Single and combined edits to a minibinder against an antibiotic biosynthesis monooxygenase

Target, the antibiotic biosynthesis monooxygenase of Methanoculleus bourgensis: MAEREPVYTTGIWLVNPGREEEFIAAWKEFAEWTSRLGGGSLEVLLLQDAEQPQRFVSVGPWKDVPAIRAWRSTPEFGAFMQRAKELCTGIHPAIMKPVVRIGERS

Starting binder, a helical minibinder of 89 residues: MKERVKEILEKLKNDDSELLEEIIETFFPQLYFAMDDEQSTLFQKYMQGEVDPEEKKEVAKFSADILLELIENEDNEFIISRIEKVLNQ

The site considered here comprised a largely helical stretch of the target, from Arg69 to Lys85, and an adjoining loop and strand, from Cys88 to Pro93. It offered charged and polar side chains (Arg69, Arg72, Ser73, Gln82, Lys85) alongside nonpolar ones (Phe77, Met81, Ala84, Ile91, Pro93). All structures and binding outcomes below were computed, and none was measured.

Each variant was made from, and compared with, the parent sequence, meaning the best design up to that point. Edits always refer to the binder. The first parent was the starting binder, which the model could not place on the target with confidence.

1. With P29A, Q30V, Y32L and D37Q together, modelled binding moved downward relative to the parent sequence. The edits made the side chains at 29, 30 and 32 in helix 2 all simple aliphatic ones and removed a charge from helix 3. Neither design had a reliable placement, so contacts could not explain the decline, and the edits were discarded.

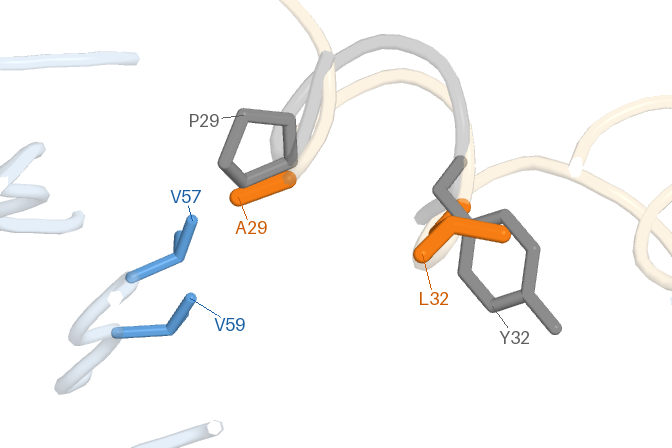
Y32L and P29A near target Val57 and Val59, with the old binder laid onto the new pose; in the close-ups, old side chains are gray, new ones orange and target residues blue. The close-ups each come from a single predicted structure, whose polar contacts are dashed; the discussion ignores those that don't recur across predictions.

2. Taken alone, the E25D variant was predicted to bind about as tightly as the parent sequence. The edit shortened an acidic side chain in helix 2. Glu25 had no dependable placement, and Asp25 only grazed target Arg72, forming no salt bridge despite the opposite charges. The parent was retained.

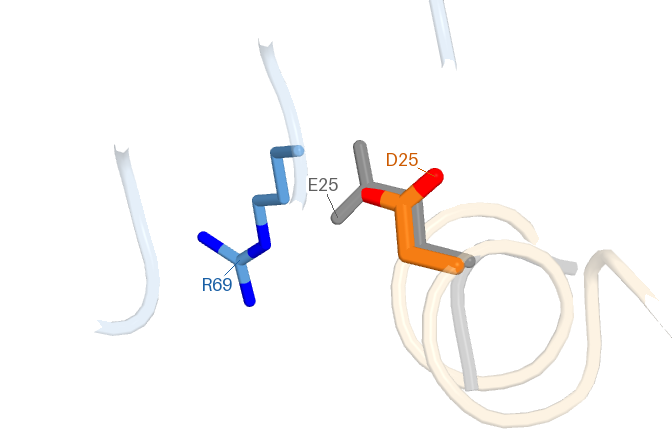
E25D, shown with target Arg69.

3. The combination of Y32L, Q48L, N76F and F78W lowered the predicted affinity. It put leucines into helices 2 and 3 and large aromatic groups into helix 5. The binding mode remained uncertain, leaving no contacts to interpret, and the set was dropped.

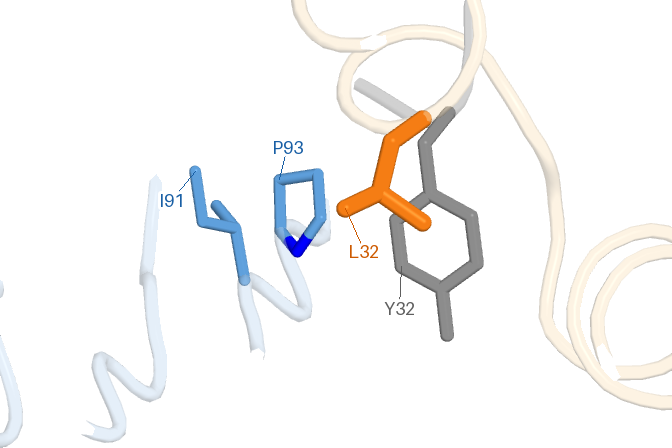
Y32L near target Ile91 and Pro93, with the old binder laid onto the new pose.

4. After E25L, modelled binding moved sharply upward. Where the design with Glu25 had lacked a settled position, Leu25 lay against target Arg69, Arg72 and Ser73, and its backbone formed a hydrogen bond with Arg72. Arginine carries a hydrocarbon stem beneath its charged tip, and leucine probably covered these stems better than glutamate or aspartate could. This variant became the parent sequence.

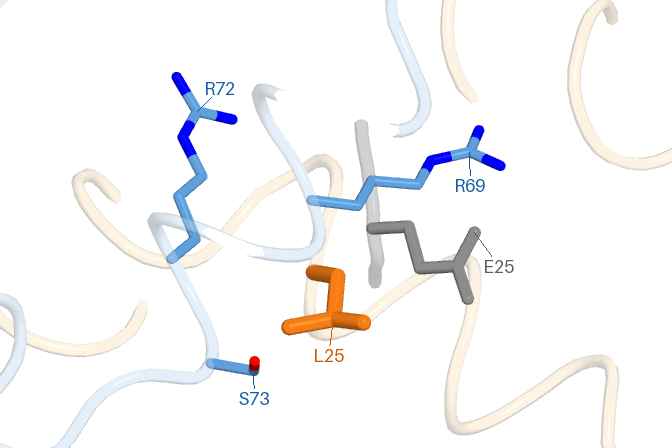
E25L, shown with target Arg69, Arg72 and Ser73.

5. On its own, M47L was expected to make the binder hold the target far less tightly. Met47, in helix 3, had rested against target Ser73, and with Leu47 the whole complex became uncertain. Leucine is similarly nonpolar but branched and shorter, and it may have fitted this parent less well, although one modest contact hardly explained so large a loss. Met47 was kept.

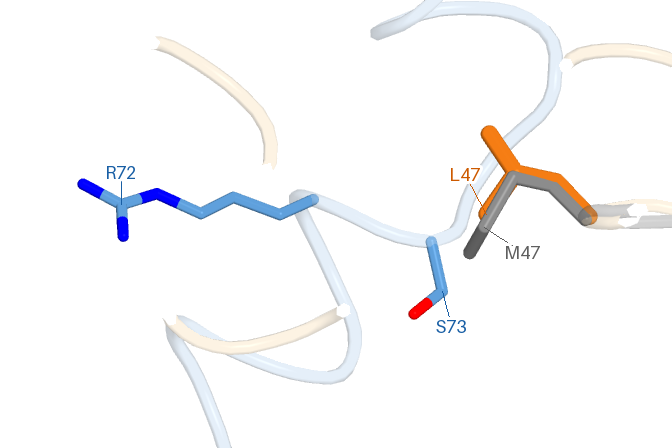
M47L, shown with target Arg72 and Ser73.

6. Together, F28T, Q30Y, F33M and F78D reduced the computed affinity. Phe28 had touched target Arg72, Phe77 and Met81, whereas Thr28 reached only Arg72. Met33 kept Phe33's contacts with target Met81, Ala84, Lys85 and Ile91 but lost Cys88 and Gly90. Tyr30 met target Pro93 as Gln30 had, and position 78 stayed off the interface.

The binder also shifted. Its Tyr32 gained target Phe77 and Gly78, and its Ser40 a hydrogen bond to Gln82, while Leu25 left Arg72 and Ser73, and Thr26 lost a backbone hydrogen bond to Arg72. Thinner nonpolar coverage was a plausible cause, but no edit could be singled out, and none was kept.

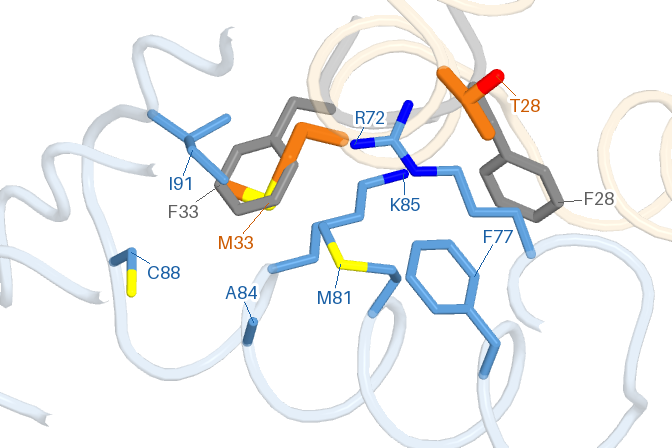
F33M and F28T, shown with target Arg72, Phe77, Met81, Ala84, Lys85, Cys88 and Ile91.

7. Following S40T, the model's estimate of binding fell. Ser40, in helix 3, had formed a hydrogen bond with target Lys85, whereas Thr40 merely brushed Gln82 and Lys85. Binder Gln44 also lost its packing and hydrogen bond with target Gly78. Threonine retains the hydroxyl, so its extra methyl group may have disturbed the local geometry in this particular pose. The parent was unchanged.

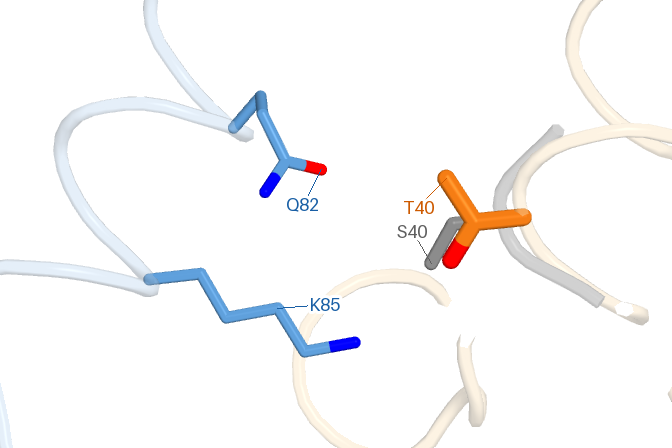
S40T, shown with target Gln82 and Lys85.

8. The E7K variant was expected to bind about as well as the parent sequence. Position 7, in helix 1, made no lasting contact with the target as either glutamate or lysine, which presumably explained why reversing its charge mattered so little. The edit was not adopted.

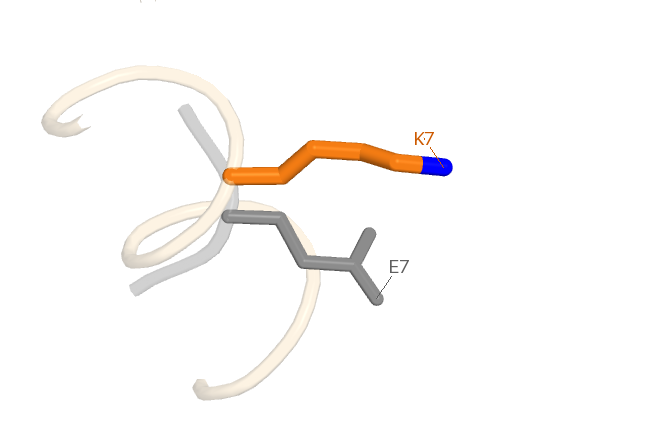
E7K, with no target residue close enough to be drawn.

9. Combining L25D, Y32F, M47E and R82L greatly lowered the predicted affinity, and the binder could no longer be placed reliably. Acids replaced Leu25 and Met47, which had covered the surface around target Arg69, Arg72 and Ser73. Tyr32 had lain against target Met81, Gln82 and Lys85, with a hydrogen bond to Gln82 that phenylalanine, lacking the hydroxyl, could not be expected to reproduce. Binder Arg82 had only skimmed target Ile95. The result agreed with the single edits at 25 and 47 without separating the causes, and the variant was rejected.

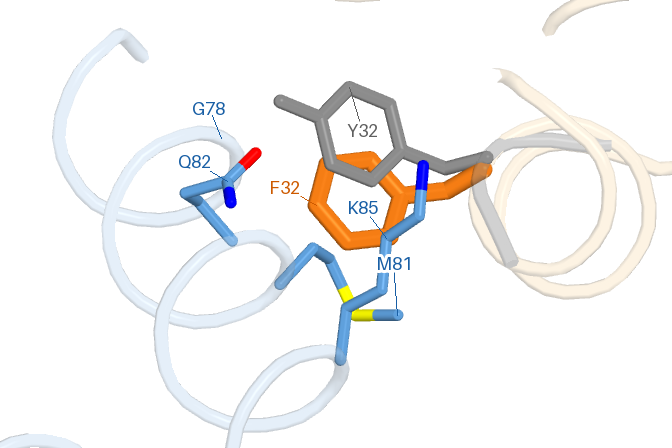
Y32F near target Gly78, Met81, Gln82 and Lys85, with the variant laid onto the earlier design's pose.

10. With F33W, modelled binding declined. Phe33, in helix 2, had nestled among target Met81, Ala84, Lys85, Cys88, Gly90 and Ile91. Trp33 kept these neighbours and added a backbone hydrogen bond to Lys85, but binder Ser40 lost its own hydrogen bond to that lysine. The larger ring reached no new residues and may have crowded a space already well filled. Phe33 was retained.

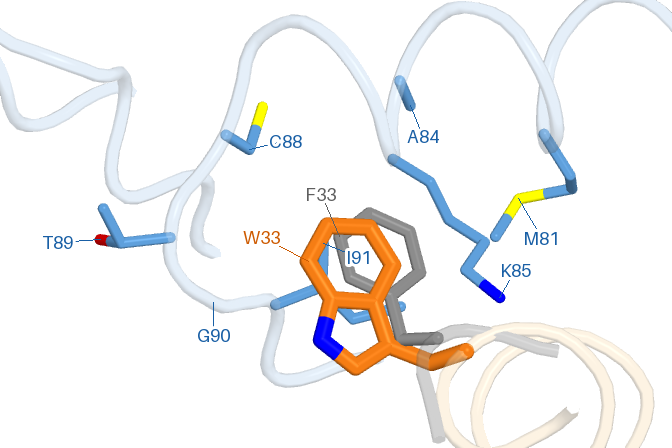
F33W, shown with target Met81, Ala84, Lys85, Cys88, Thr89, Gly90 and Ile91.

11. By itself, F28V was predicted to make the binder hold the target more tightly. Val28 preserved Phe28's contacts with target Arg72 and Phe77 but gave up Met81. Binder Pro29 now settled against Phe77 and Met81, and binder Glu22 formed a salt bridge with target Arg69, while Leu25 lost Arg72 and Ser73, including its backbone hydrogen bond.

A smaller nonpolar side chain apparently allowed helix 2 to reseat. Threonine, of similar size but polar, had been tried here only with other edits, so size and polarity could not be separated. This variant became the parent sequence.

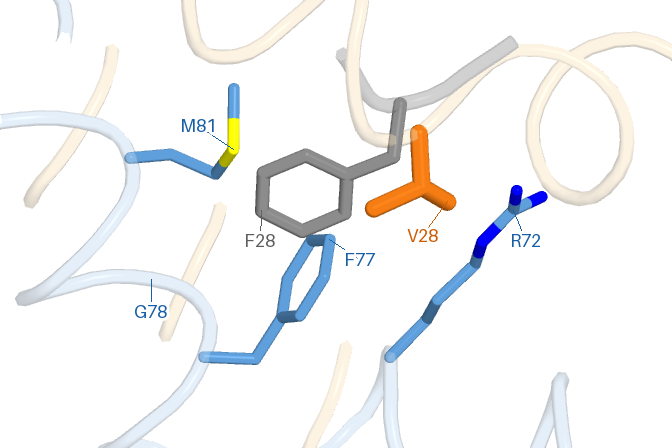
F28V, shown with target Arg72, Phe77, Gly78 and Met81.

12. T26S left the computed affinity essentially unchanged. Thr26 had made only glancing contact with target Arg69 and Arg72, and Ser26 did so with Arg69 alone. Binder Asp37 gained a hydrogen bond to target Gln82, without evident net benefit. The lost methyl group appeared to contribute little at this edge, and the parent stood.

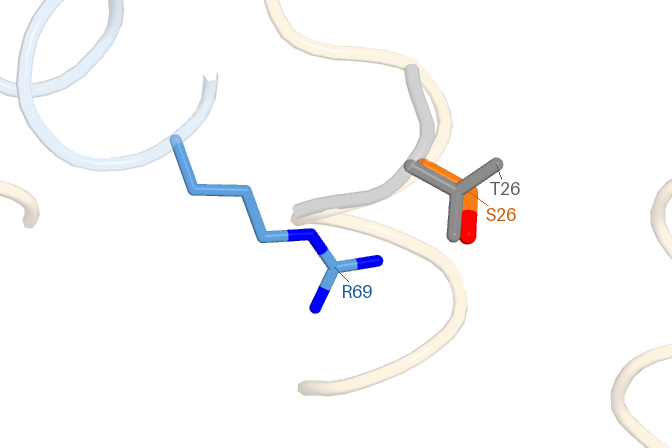
T26S, shown with target Arg69.

13. After E22W, L25M, F33Y and Q48K, modelled binding dropped steeply, and no trustworthy complex remained. The edits removed the acid paired with target Arg69, altered Leu25 beside that arginine, and added a hydroxyl to the ring enclosed by target Met81, Ala84, Lys85 and Cys88 to Ile91. They also replaced Gln48, which had formed a hydrogen bond with the backbone of target Ser73. Any of these could have contributed, and all were discarded.

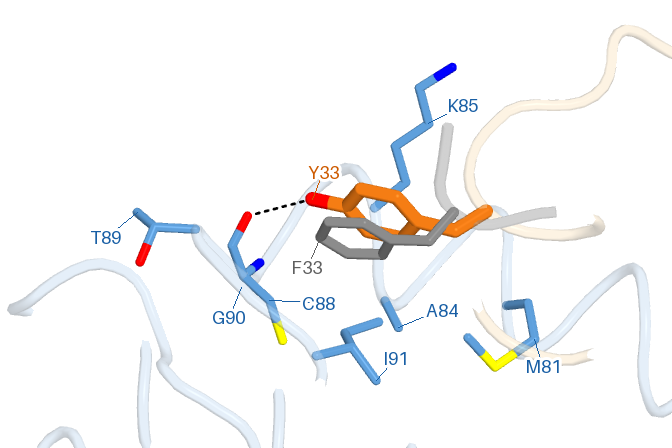
F33Y, shown with target Met81, Ala84, Lys85, Cys88, Thr89, Gly90 and Ile91.

14. The variant carrying E22Q, L25E, P29F and Y32N was expected to bind far less tightly than the parent sequence, and its position on the target became uncertain. Gln22 could not form a salt bridge with target Arg69, and Glu25 reversed the earlier leucine edit. A bulky ring replaced Pro29, which had fitted among target Arg72, Phe77, Met81 and Pro93, and a small amide replaced Tyr32, which had covered Phe77, Gly78 and Met81. Crowding and lost nonpolar contact were both plausible, and the parent was kept.

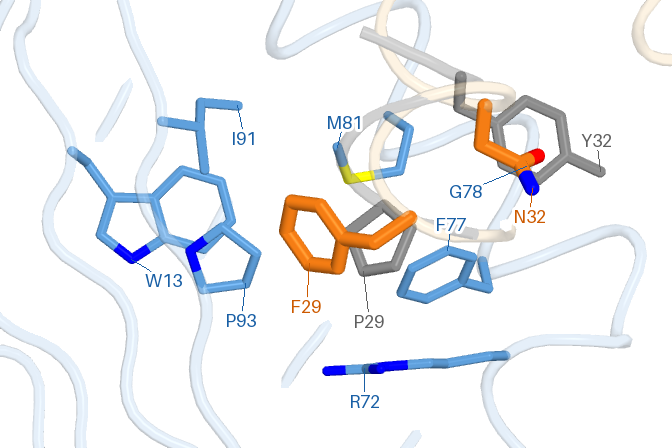
P29F and Y32N, shown with target Trp13, Arg72, Phe77, Gly78, Met81, Ile91 and Pro93.

15. Applied together, M1S, S40T, F78D and K85S raised the predicted affinity. Binder positions 1, 78 and 85 had no persistent target contact before or after. Ser40 had by now come to rest against target Gln82, and Thr40 kept that contact while adding a hydrogen bond.

S40T alone had been unfavorable in variant 7, where it cost a hydrogen bond to target Lys85, but this parent had no such bond to lose. The effect of threonine therefore may have depended on the pose, although the gain could not be assigned to it alone. All four edits were carried forward.

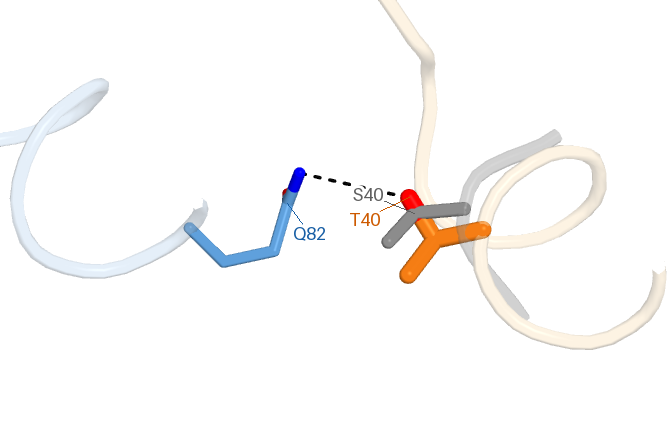
S40T, shown with target Gln82.

16. With A34Y, modelled binding moved neither up nor down to any real extent. Ala34, in helix 2, had been only marginally in touch with target Lys85, and Tyr34 did no more. The added ring seemingly found no surface to cover, and the edit was not kept.

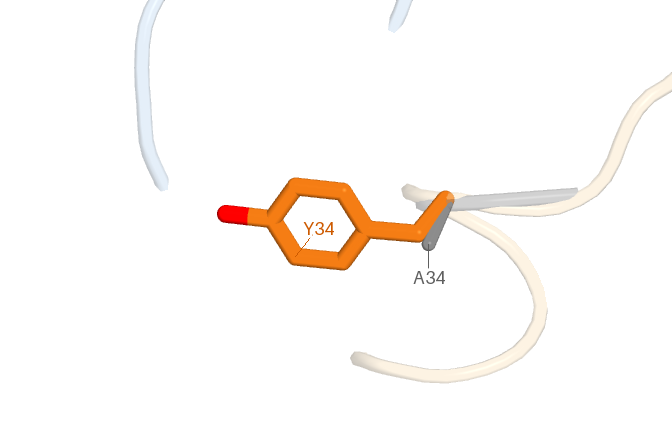
A34Y, with no target residue close enough to be drawn.

17. The variant combining E22L, L25Y, M35L and M47L was predicted to bind less tightly than the parent sequence. Leu22 lost the salt bridge to target Arg69. Tyr25 grazed only Arg69, where Leu25 had also grazed Arg72, and binder Phe33 lost target Met81. Leu35 preserved Met35's backbone hydrogen bond to target Lys85. Leu47 kept the contact with target Ser73, so leucine there did not always unseat the binder as it had in variant 5. The missing salt bridge and the reduced contact of Phe33 were likely contributors, though no edit was isolated, and the set was rejected.

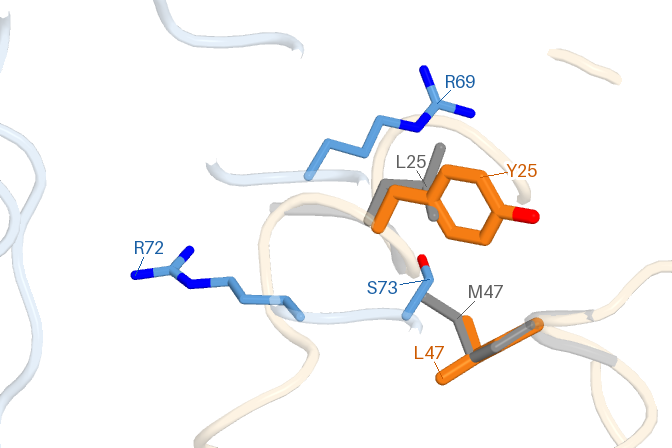
M47L and L25Y, shown with target Arg69, Arg72 and Ser73.

The best design overall was variant 15, which carried M1S, E25L, F28V, S40T, F78D and K85S. It had a confidently modelled interface and was predicted to bind far better than the starting binder.

Final binder: SKERVKEILEKLKNDDSELLEEIILTFVPQLYFAMDDEQTTLFQKYMQGEVDPEEKKEVAKFSADILLELIENEDNEDIISRIESVLNQ

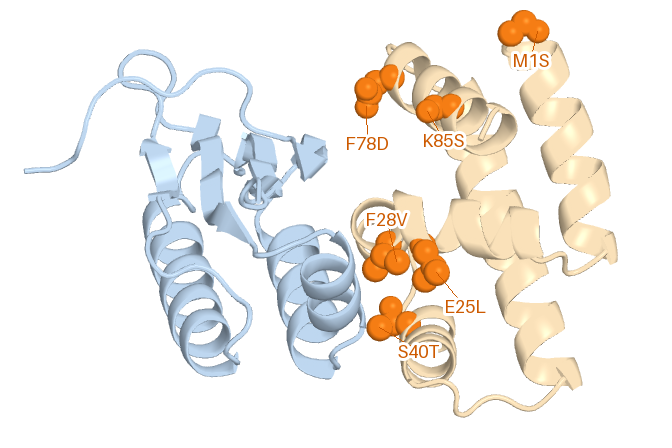
The final complex, with the target in pale blue, the binder in pale orange and side chains that differ from the start as orange spheres.

The predictions favored a largely nonpolar face on binder helix 2. Compact Val28 and Pro29 lay against target Arg72 and Phe77, with Pro29 also reaching Met81 and, like Gln30, Pro93. Aromatic Tyr32 covered target Phe77, Gly78 and Met81, and Phe33 filled the space between Met81 and the strand at Thr89 to Ile91. Leucine at 25 gave the largest modelled gain, although its own contacts later faded.

Around this core, the favored design placed an acid at 22 opposite target Arg69, the backbone of Met35 at Lys85, a small hydroxyl side chain at 40 beside Gln82, and Met47 and Gln48 at Ser73. Support for positions 22, 29, 30, 32, 35 and 48 came from contacts and combined edits only. The predictions argued against an acid at 25, a phenylalanine ring at 28, tryptophan at 33, leucine at 47 in at least one setting, and changing several central contacts at once. The edits tried at 7, 26 and 34 made little computed difference.